The binder covers a patch of strands and adjoining loops on its target, a cupin domain-containing protein. The patch mixes hydrophobic side chains with histidines, glycines and charged residues. The 87-residue minibinder meets it with its second and third helices and nearby loops.

Target sequence: MPTADVVRWCDLPSHSAGGVKRHEFLGAGASLKHVAVSAGTSAPRHSHAHEQFVIVVEGRVLLTCEAGPVDLRPGMVIRFDPDAWHSADFVEDTVLIEVNLQPAG

Starting binder: GPFDWDKAYEKFKEAVEELGEVVERTKSLKKKQAASQKVMKALDEFGDNLPSYIAWMILPHLDDPDALAEVALEYLDEIKRLGEEAK

Predicted starting complex, target first:
Amino acid sequence: MPTADVVRWCDLPSHSAGGVKRHEFLGAGASLKHVAVSAGTSAPRHSHAHEQFVIVVEGRVLLTCEAGPVDLRPGMVIRFDPDAWHSADFVEDTVLIEVNLQPAG
Amino acid sequence: GPFDWDKAYEKFKEAVEELGEVVERTKSLKKKQAASQKVMKALDEFGDNLPSYIAWMILPHLDDPDALAEVALEYLDEIKRLGEEAK
């Protein structure tokens, strides 16, 4: 029987270290992540094998990618192709939602 | 009291090596996920002692055991060195 799941991020298990706290909500075709990041955190250059959308809920991300710098603020969304590199500086306490798609087979 | 880097490192190292073995030898998602959770629990024990750049690179991979094994393994030596420097 198909069902629906209602959760609150704060009720899901979390993992935290180094000023980063993540909650995970896994689906069959994608996973969703709630990411709280302390001001002053830097994400080094990296990439993912999956397509990713990043939604800024609170705060501000100074992101660098191949196209150059991007100033992400609440209400903005960026989409990365698989393998698209990026780095980020979090100048404020920031809350993100990540949507991570399953890689194509 | 001061953070016990040696204990946290050894727990993390053991979990990472177990995950590496599991991802190499099986396709069972259940077994891979269980091993991934042990890595994440060991990482959580570092708390704020872990530099943010390492946390940023490792924490996102809970739902990708193969990637977690690769990335966590790459940082073992650096985490050990950080513990030695903290003494």

All structures and effects of swaps described here come from computational prediction, not measurement. Each round alters the current lead, the best binder so far.

## Round 1: Q33I

Q: Would Q33I make a stronger or a weaker candidate for binding the target?

A: Neither; the predictions are about equal. Neither glutamine nor isoleucine holds a steady target contact from this spot on helix 2. Binder L62 loses touch with target E24 at no apparent cost. The starting design remains the current lead.

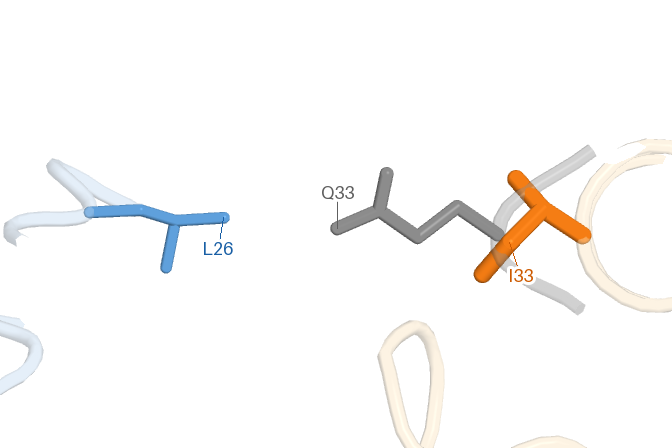
Binder swap Q33I with target L26, showing the old side chain in gray, the new one in orange and target residues in blue. Each close-up shows one of several predicted models, with close polar atoms joined by dashes; the discussion ignores those that don't recur across predictions.

## Round 2: L50Y

Q: Does the L50Y variant bind less or more avidly than the current lead?

A: Less avidly, by prediction. Binder L50 rests against target A17 from a loop. With tyrosine, the binder cannot be placed reliably, so crowding by the larger ring is only a possible explanation. Leucine stays.

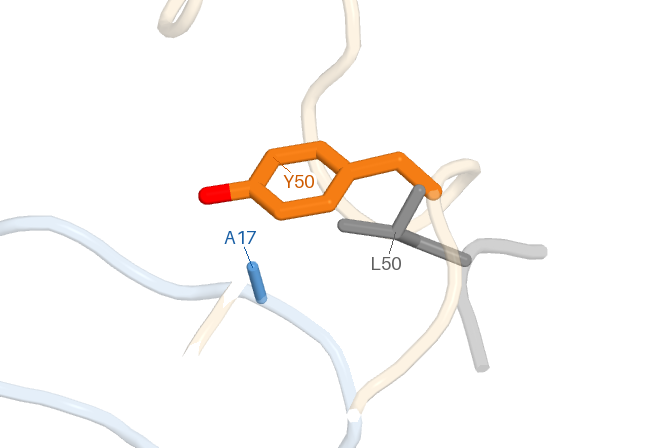
Binder swap L50Y with target A17.

## Round 3: P60S

Q: Would P60S help or hurt the interaction?

A: Help, and greatly, in the prediction. Binder P60, in helix 3, lies against target R22, whereas serine only grazes target R22 and H48. Elsewhere, binder Q37 gains a hydrogen bond to target H15, and the backbone of binder L59 gains one to target R22. Binder L43 replaces L50 against target A17. Removing proline may let the helix settle into a better fit. P60S joins the current lead.

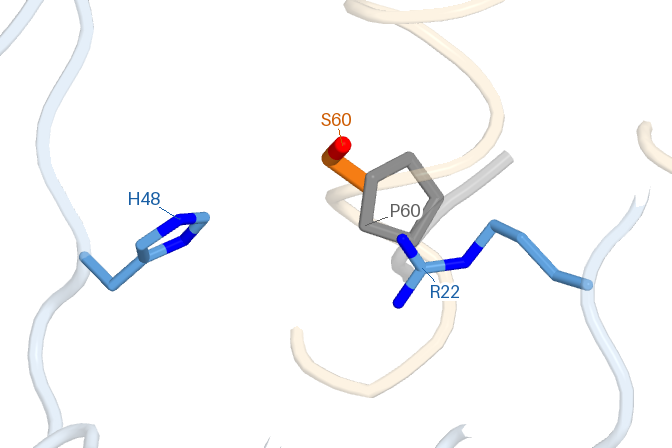
Binder swap P60S with target R22 and H48.

## Round 4: S60Y

Q: Weaker or stronger: the binder with S60Y?

A: Much weaker, as modelled. Where serine hardly meets the target, tyrosine presses against target H46 and H48 and hydrogen-bonds to H48 and Q52. Binder L59 and L62 also gain contacts. These additions do not explain the drop, though the ring may be too bulky to fit comfortably. Serine stays.

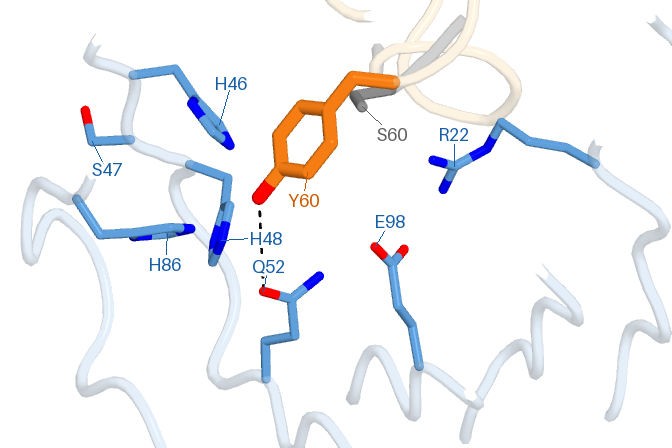
Binder swap S60Y with target residues including H46, H48 and Q52.

## Round 5: L59K

Q: Does L59K make the binder bind better?

A: No, predicted binding is far worse. From helix 3, binder L59 nestles against target H15, V20 and R22. The lysine variant has no dependable docked arrangement. It plausibly sacrifices hydrophobic packing while bringing a positive charge close to the target's arginine. Leucine is retained.

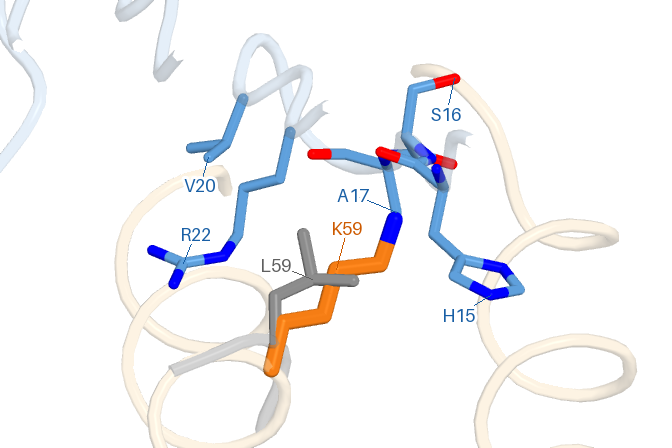
Binder swap L59K, laid onto the earlier design's pose, with target H15, S16, A17, V20 and R22.

## Round 6: W56Y

Q: Would W56Y make a stronger or a weaker candidate?

A: Stronger, the prediction suggests. In the current lead, binder W56 on helix 3 contacts target V37, A43, H46 and F90. Tyrosine trades H46 for target V20 and keeps the rest. Binder A55 also reaches target V20, and binder S52 gains a hydrogen bond to target T41. The smaller aromatic ring may seat the helix more snugly on this hydrophobic patch. W56Y is carried forward.

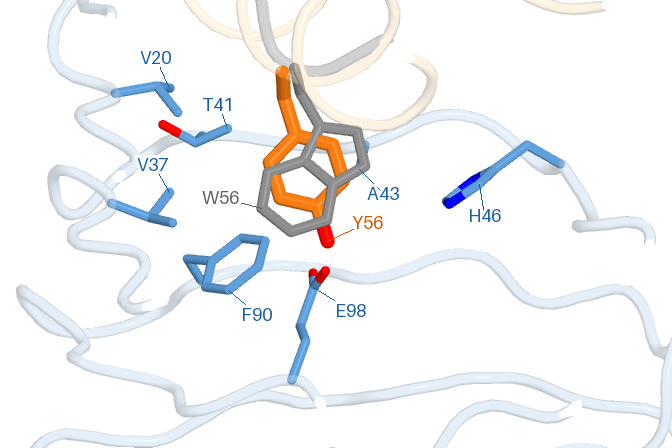
Binder swap W56Y with target residues including V20, V37, A43, H46 and F90.

## Round 7: D44Y+G47D

Q: Does D44Y+G47D bind less or more avidly than the current lead?

A: Far less avidly, as computed. On helix 2, binder Y44 keeps aspartate's hydrogen bonding and packing with target H15, but replaces a hydrogen bond to the backbone of target S16 with packing. In the loop, binder D47 preserves glycine's backbone hydrogen bond with target G18. Binder Q37, Y53 and L62 lose their respective contacts with target H15, P44 and E24, suggesting a wider shift. Neither swap can be blamed alone, and both are dropped.

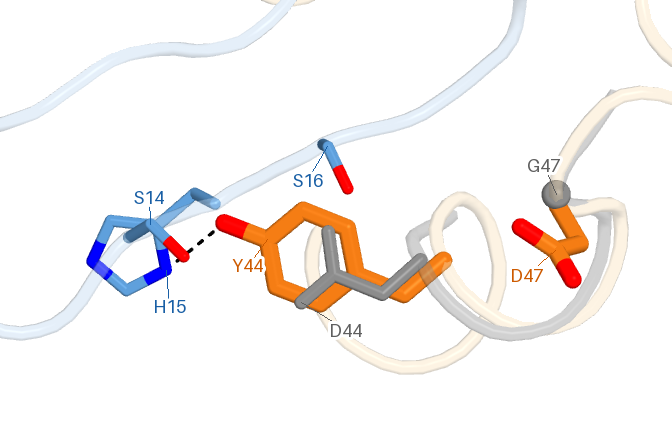
Binder swaps D44Y+G47D with target S14, H15 and S16.

## Round 8: M57R+D63Q

Q: Would M57R+D63Q help or hurt the interaction?

A: Hurt, by a large predicted margin. Binder M57, on helix 3, lies against target P44 and H46, while arginine keeps only H46. Binder loop residue D63, although near the negative target E24, forms a salt bridge with target K33 and a hydrogen bond to target S31. Neutral glutamine loses both. Binder H61 also leaves target H48. Either swap could be responsible, and neither is kept.

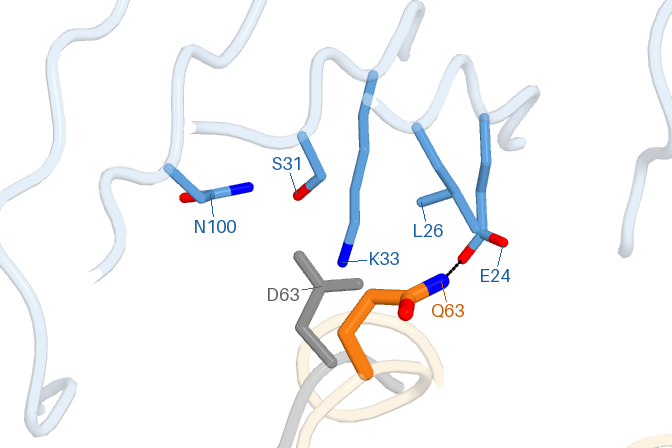
Binder swap D63Q with target E24, L26, S31, K33 and N100.

## Round 9: A55L

Q: Weaker or stronger: the binder with A55L?

A: Far weaker, by prediction. Binder A55 tucks its methyl group from helix 3 against target A17 and V20. With leucine, the binder's placement becomes uncertain, perhaps because there is no room for a larger side chain. Alanine stays.

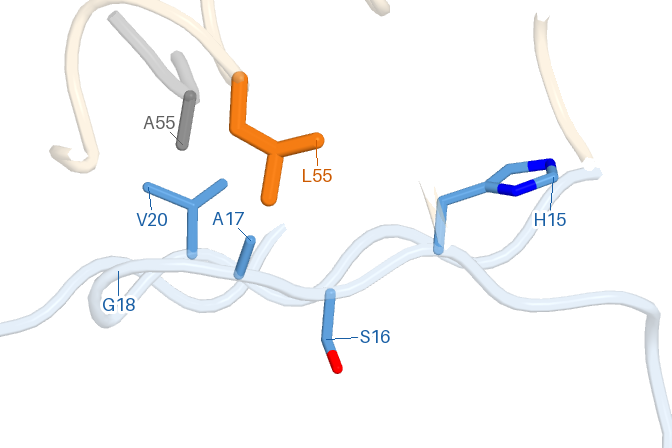
Binder swap A55L with target H15, S16, A17, G18 and V20.

## Round 10: Q33R+L62D

Q: Does Q33R+L62D improve binding?

A: Yes, predicted binding goes up. Binder R33 hydrogen-bonds to target Q102, where glutamine had no steady partner. In the loop after helix 3, binder L62 leaned on target E24; aspartate instead lies against target R22 and forms salt bridges with R22 and K33. These attractions may outweigh repulsion from E24. Binder H61 gains packing with target H46, while binder L59 loses it with R22. This round alone cannot divide the credit, and both swaps enter the current lead.

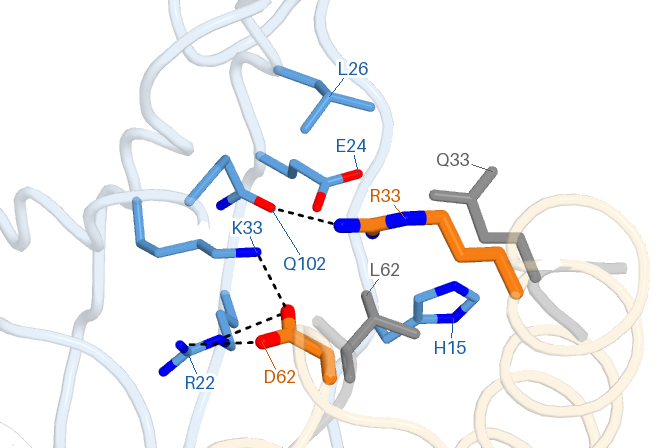
Binder swaps Q33R+L62D with target residues including R22, E24, K33 and Q102.

## Round 11: P51Y

Q: Would P51Y make a stronger or a weaker candidate?

A: Much weaker, as modelled. Binder loop residue P51 just brushes target G18, while tyrosine lies against target A17 and G18. The added contact does not account for the loss; the loop may need proline's rigidity or compactness. Proline is retained.

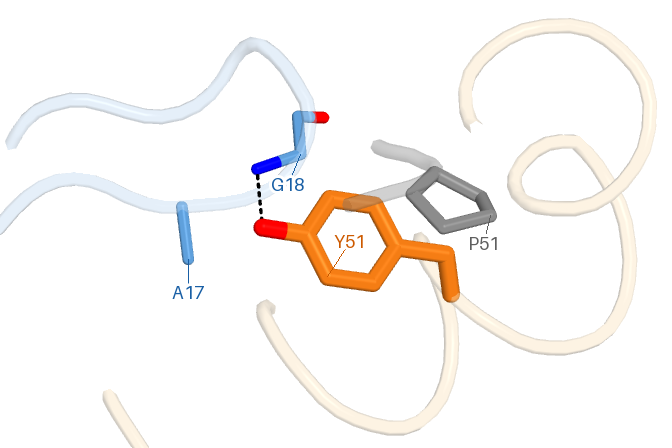
Binder swap P51Y with target A17 and G18.

## Round 12: D62L

Q: Does D62L bind less or more avidly than the current lead?

A: Less avidly, by prediction. Restoring leucine removes the salt bridges with target R22 and K33 and leaves only a glancing contact with target E24. Binder H61 also loses target H46. Since binder R33 is unchanged, this comparison isolates a benefit from aspartate, probably through charge pairing. D62 stays.

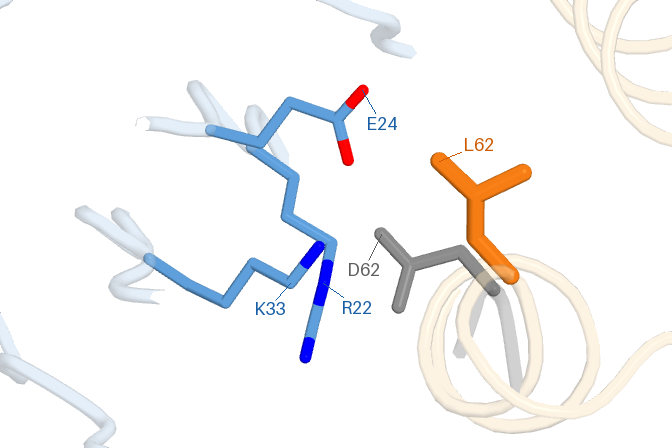
Binder swap D62L with target R22, E24 and K33.

## Round 13: S60W

Q: Would S60W help or hurt the interaction?

A: Hurt, and badly, in the prediction. Unlike the barely engaged serine, tryptophan spreads across target H46, S47 and H48. However, binder H61 loses its packing with target H46, and binder D63 loses a hydrogen bond to target N100. As with tyrosine, a large ring here seems to disturb the fit. Serine is kept.

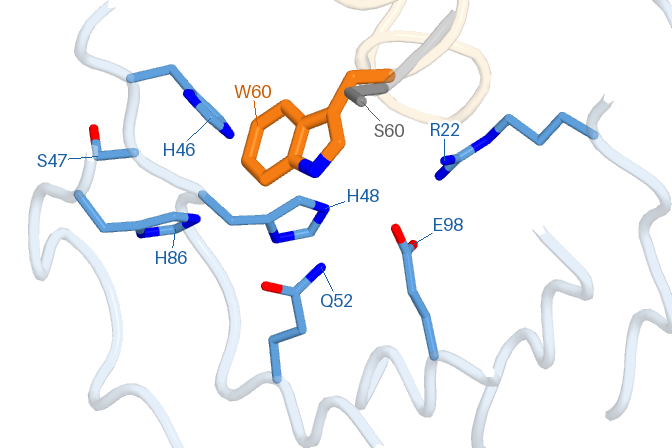
Binder swap S60W with target residues including H46, S47 and H48.

## Round 14: R33M

Q: Weaker or stronger: the binder with R33M?

A: Neither; computed binding is about the same. Methionine gives up arginine's hydrogen bond to target Q102 and finds no lasting partner, and binder D63 loses its bond to target N100. Both bonds appear dispensable, which points to L62D as the main contributor in round 10. The current lead keeps R33.

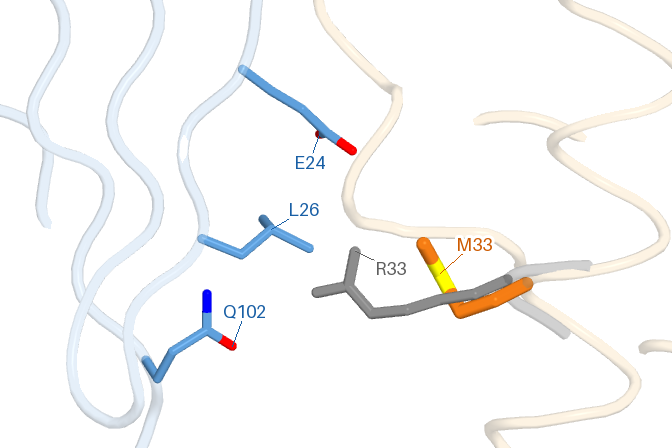
Binder swap R33M with target E24, L26 and Q102.

## Round 15: K41L

Q: Does K41L make the binder bind better?

A: No, predicted binding stays about level. Binder K41, on helix 2, only skims target H15. Leucine makes fuller contact with that histidine, but the extra packing seems to add little. Lysine stays.

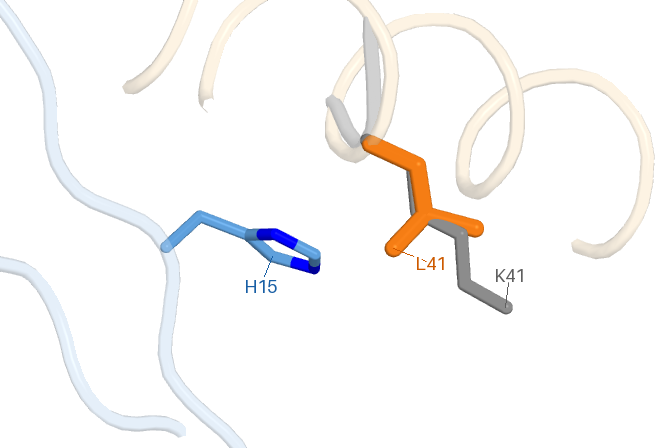
Binder swap K41L with target H15.

## Round 16: S52T

Q: Would S52T make a stronger or a weaker candidate?

A: Weaker, the prediction suggests. Binder S52, on helix 3, touches and hydrogen-bonds to target T41. Threonine still touches T41, but also meets target G19 and bonds to its backbone instead. Packing is lost between binder L59 and target H15, and between binder D62 and target R22. The extra methyl group may nudge the helix out of place. Serine is retained.

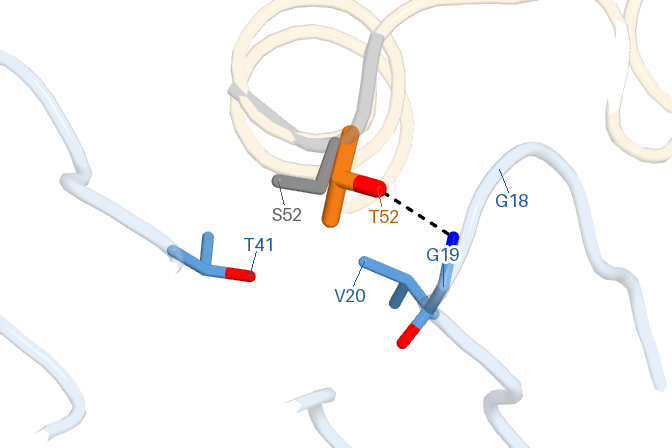
Binder swap S52T with target G18, G19, V20 and T41.

## What this target wants

The best design overall carries Q33R+W56Y+P60S+L62D. It is predicted to bind far better than the start, and its interface is modelled with confidence.

Final binder: GPFDWDKAYEKFKEAVEELGEVVERTKSLKKKRAASQKVMKALDEFGDNLPSYIAYMILSHDDDPDALAEVALEYLDEIKRLGEEAK

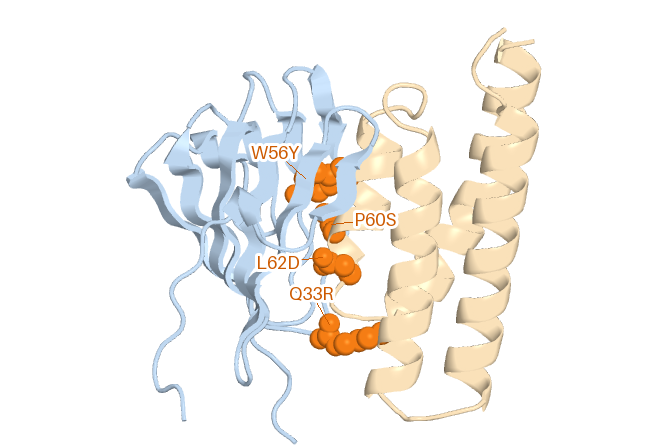
The whole final complex, with the target in pale blue, the binder in pale orange and side chains that differ from the start as orange spheres.

The predictions favor a closely fitted helix 3. Binder Y56 suits the hydrophobic patch of target V20, V37, A43 and F90 better than tryptophan does. Beside it, the binder does best with a small A55, a hydrophobic L59 and an S52 that bonds to target T41. At binder position 60, serine is strongly preferred to proline or a large aromatic ring.

After that helix, the predictions favor aspartate at binder position 62, facing target R22 and K33. Binder M57 and D63 are worth preserving, as are D44 and G47, which hydrogen-bond along target H15 to G18, although these positions are tested only in pairs. Binder positions 33 and 41 tolerate the swaps tried.

The predictions argue against added bulk at binder positions 50, 51, 55 and 60, branching at 52 and a positive charge at 59. On this surface, they reward suitable size and complementary charge more than extra contact.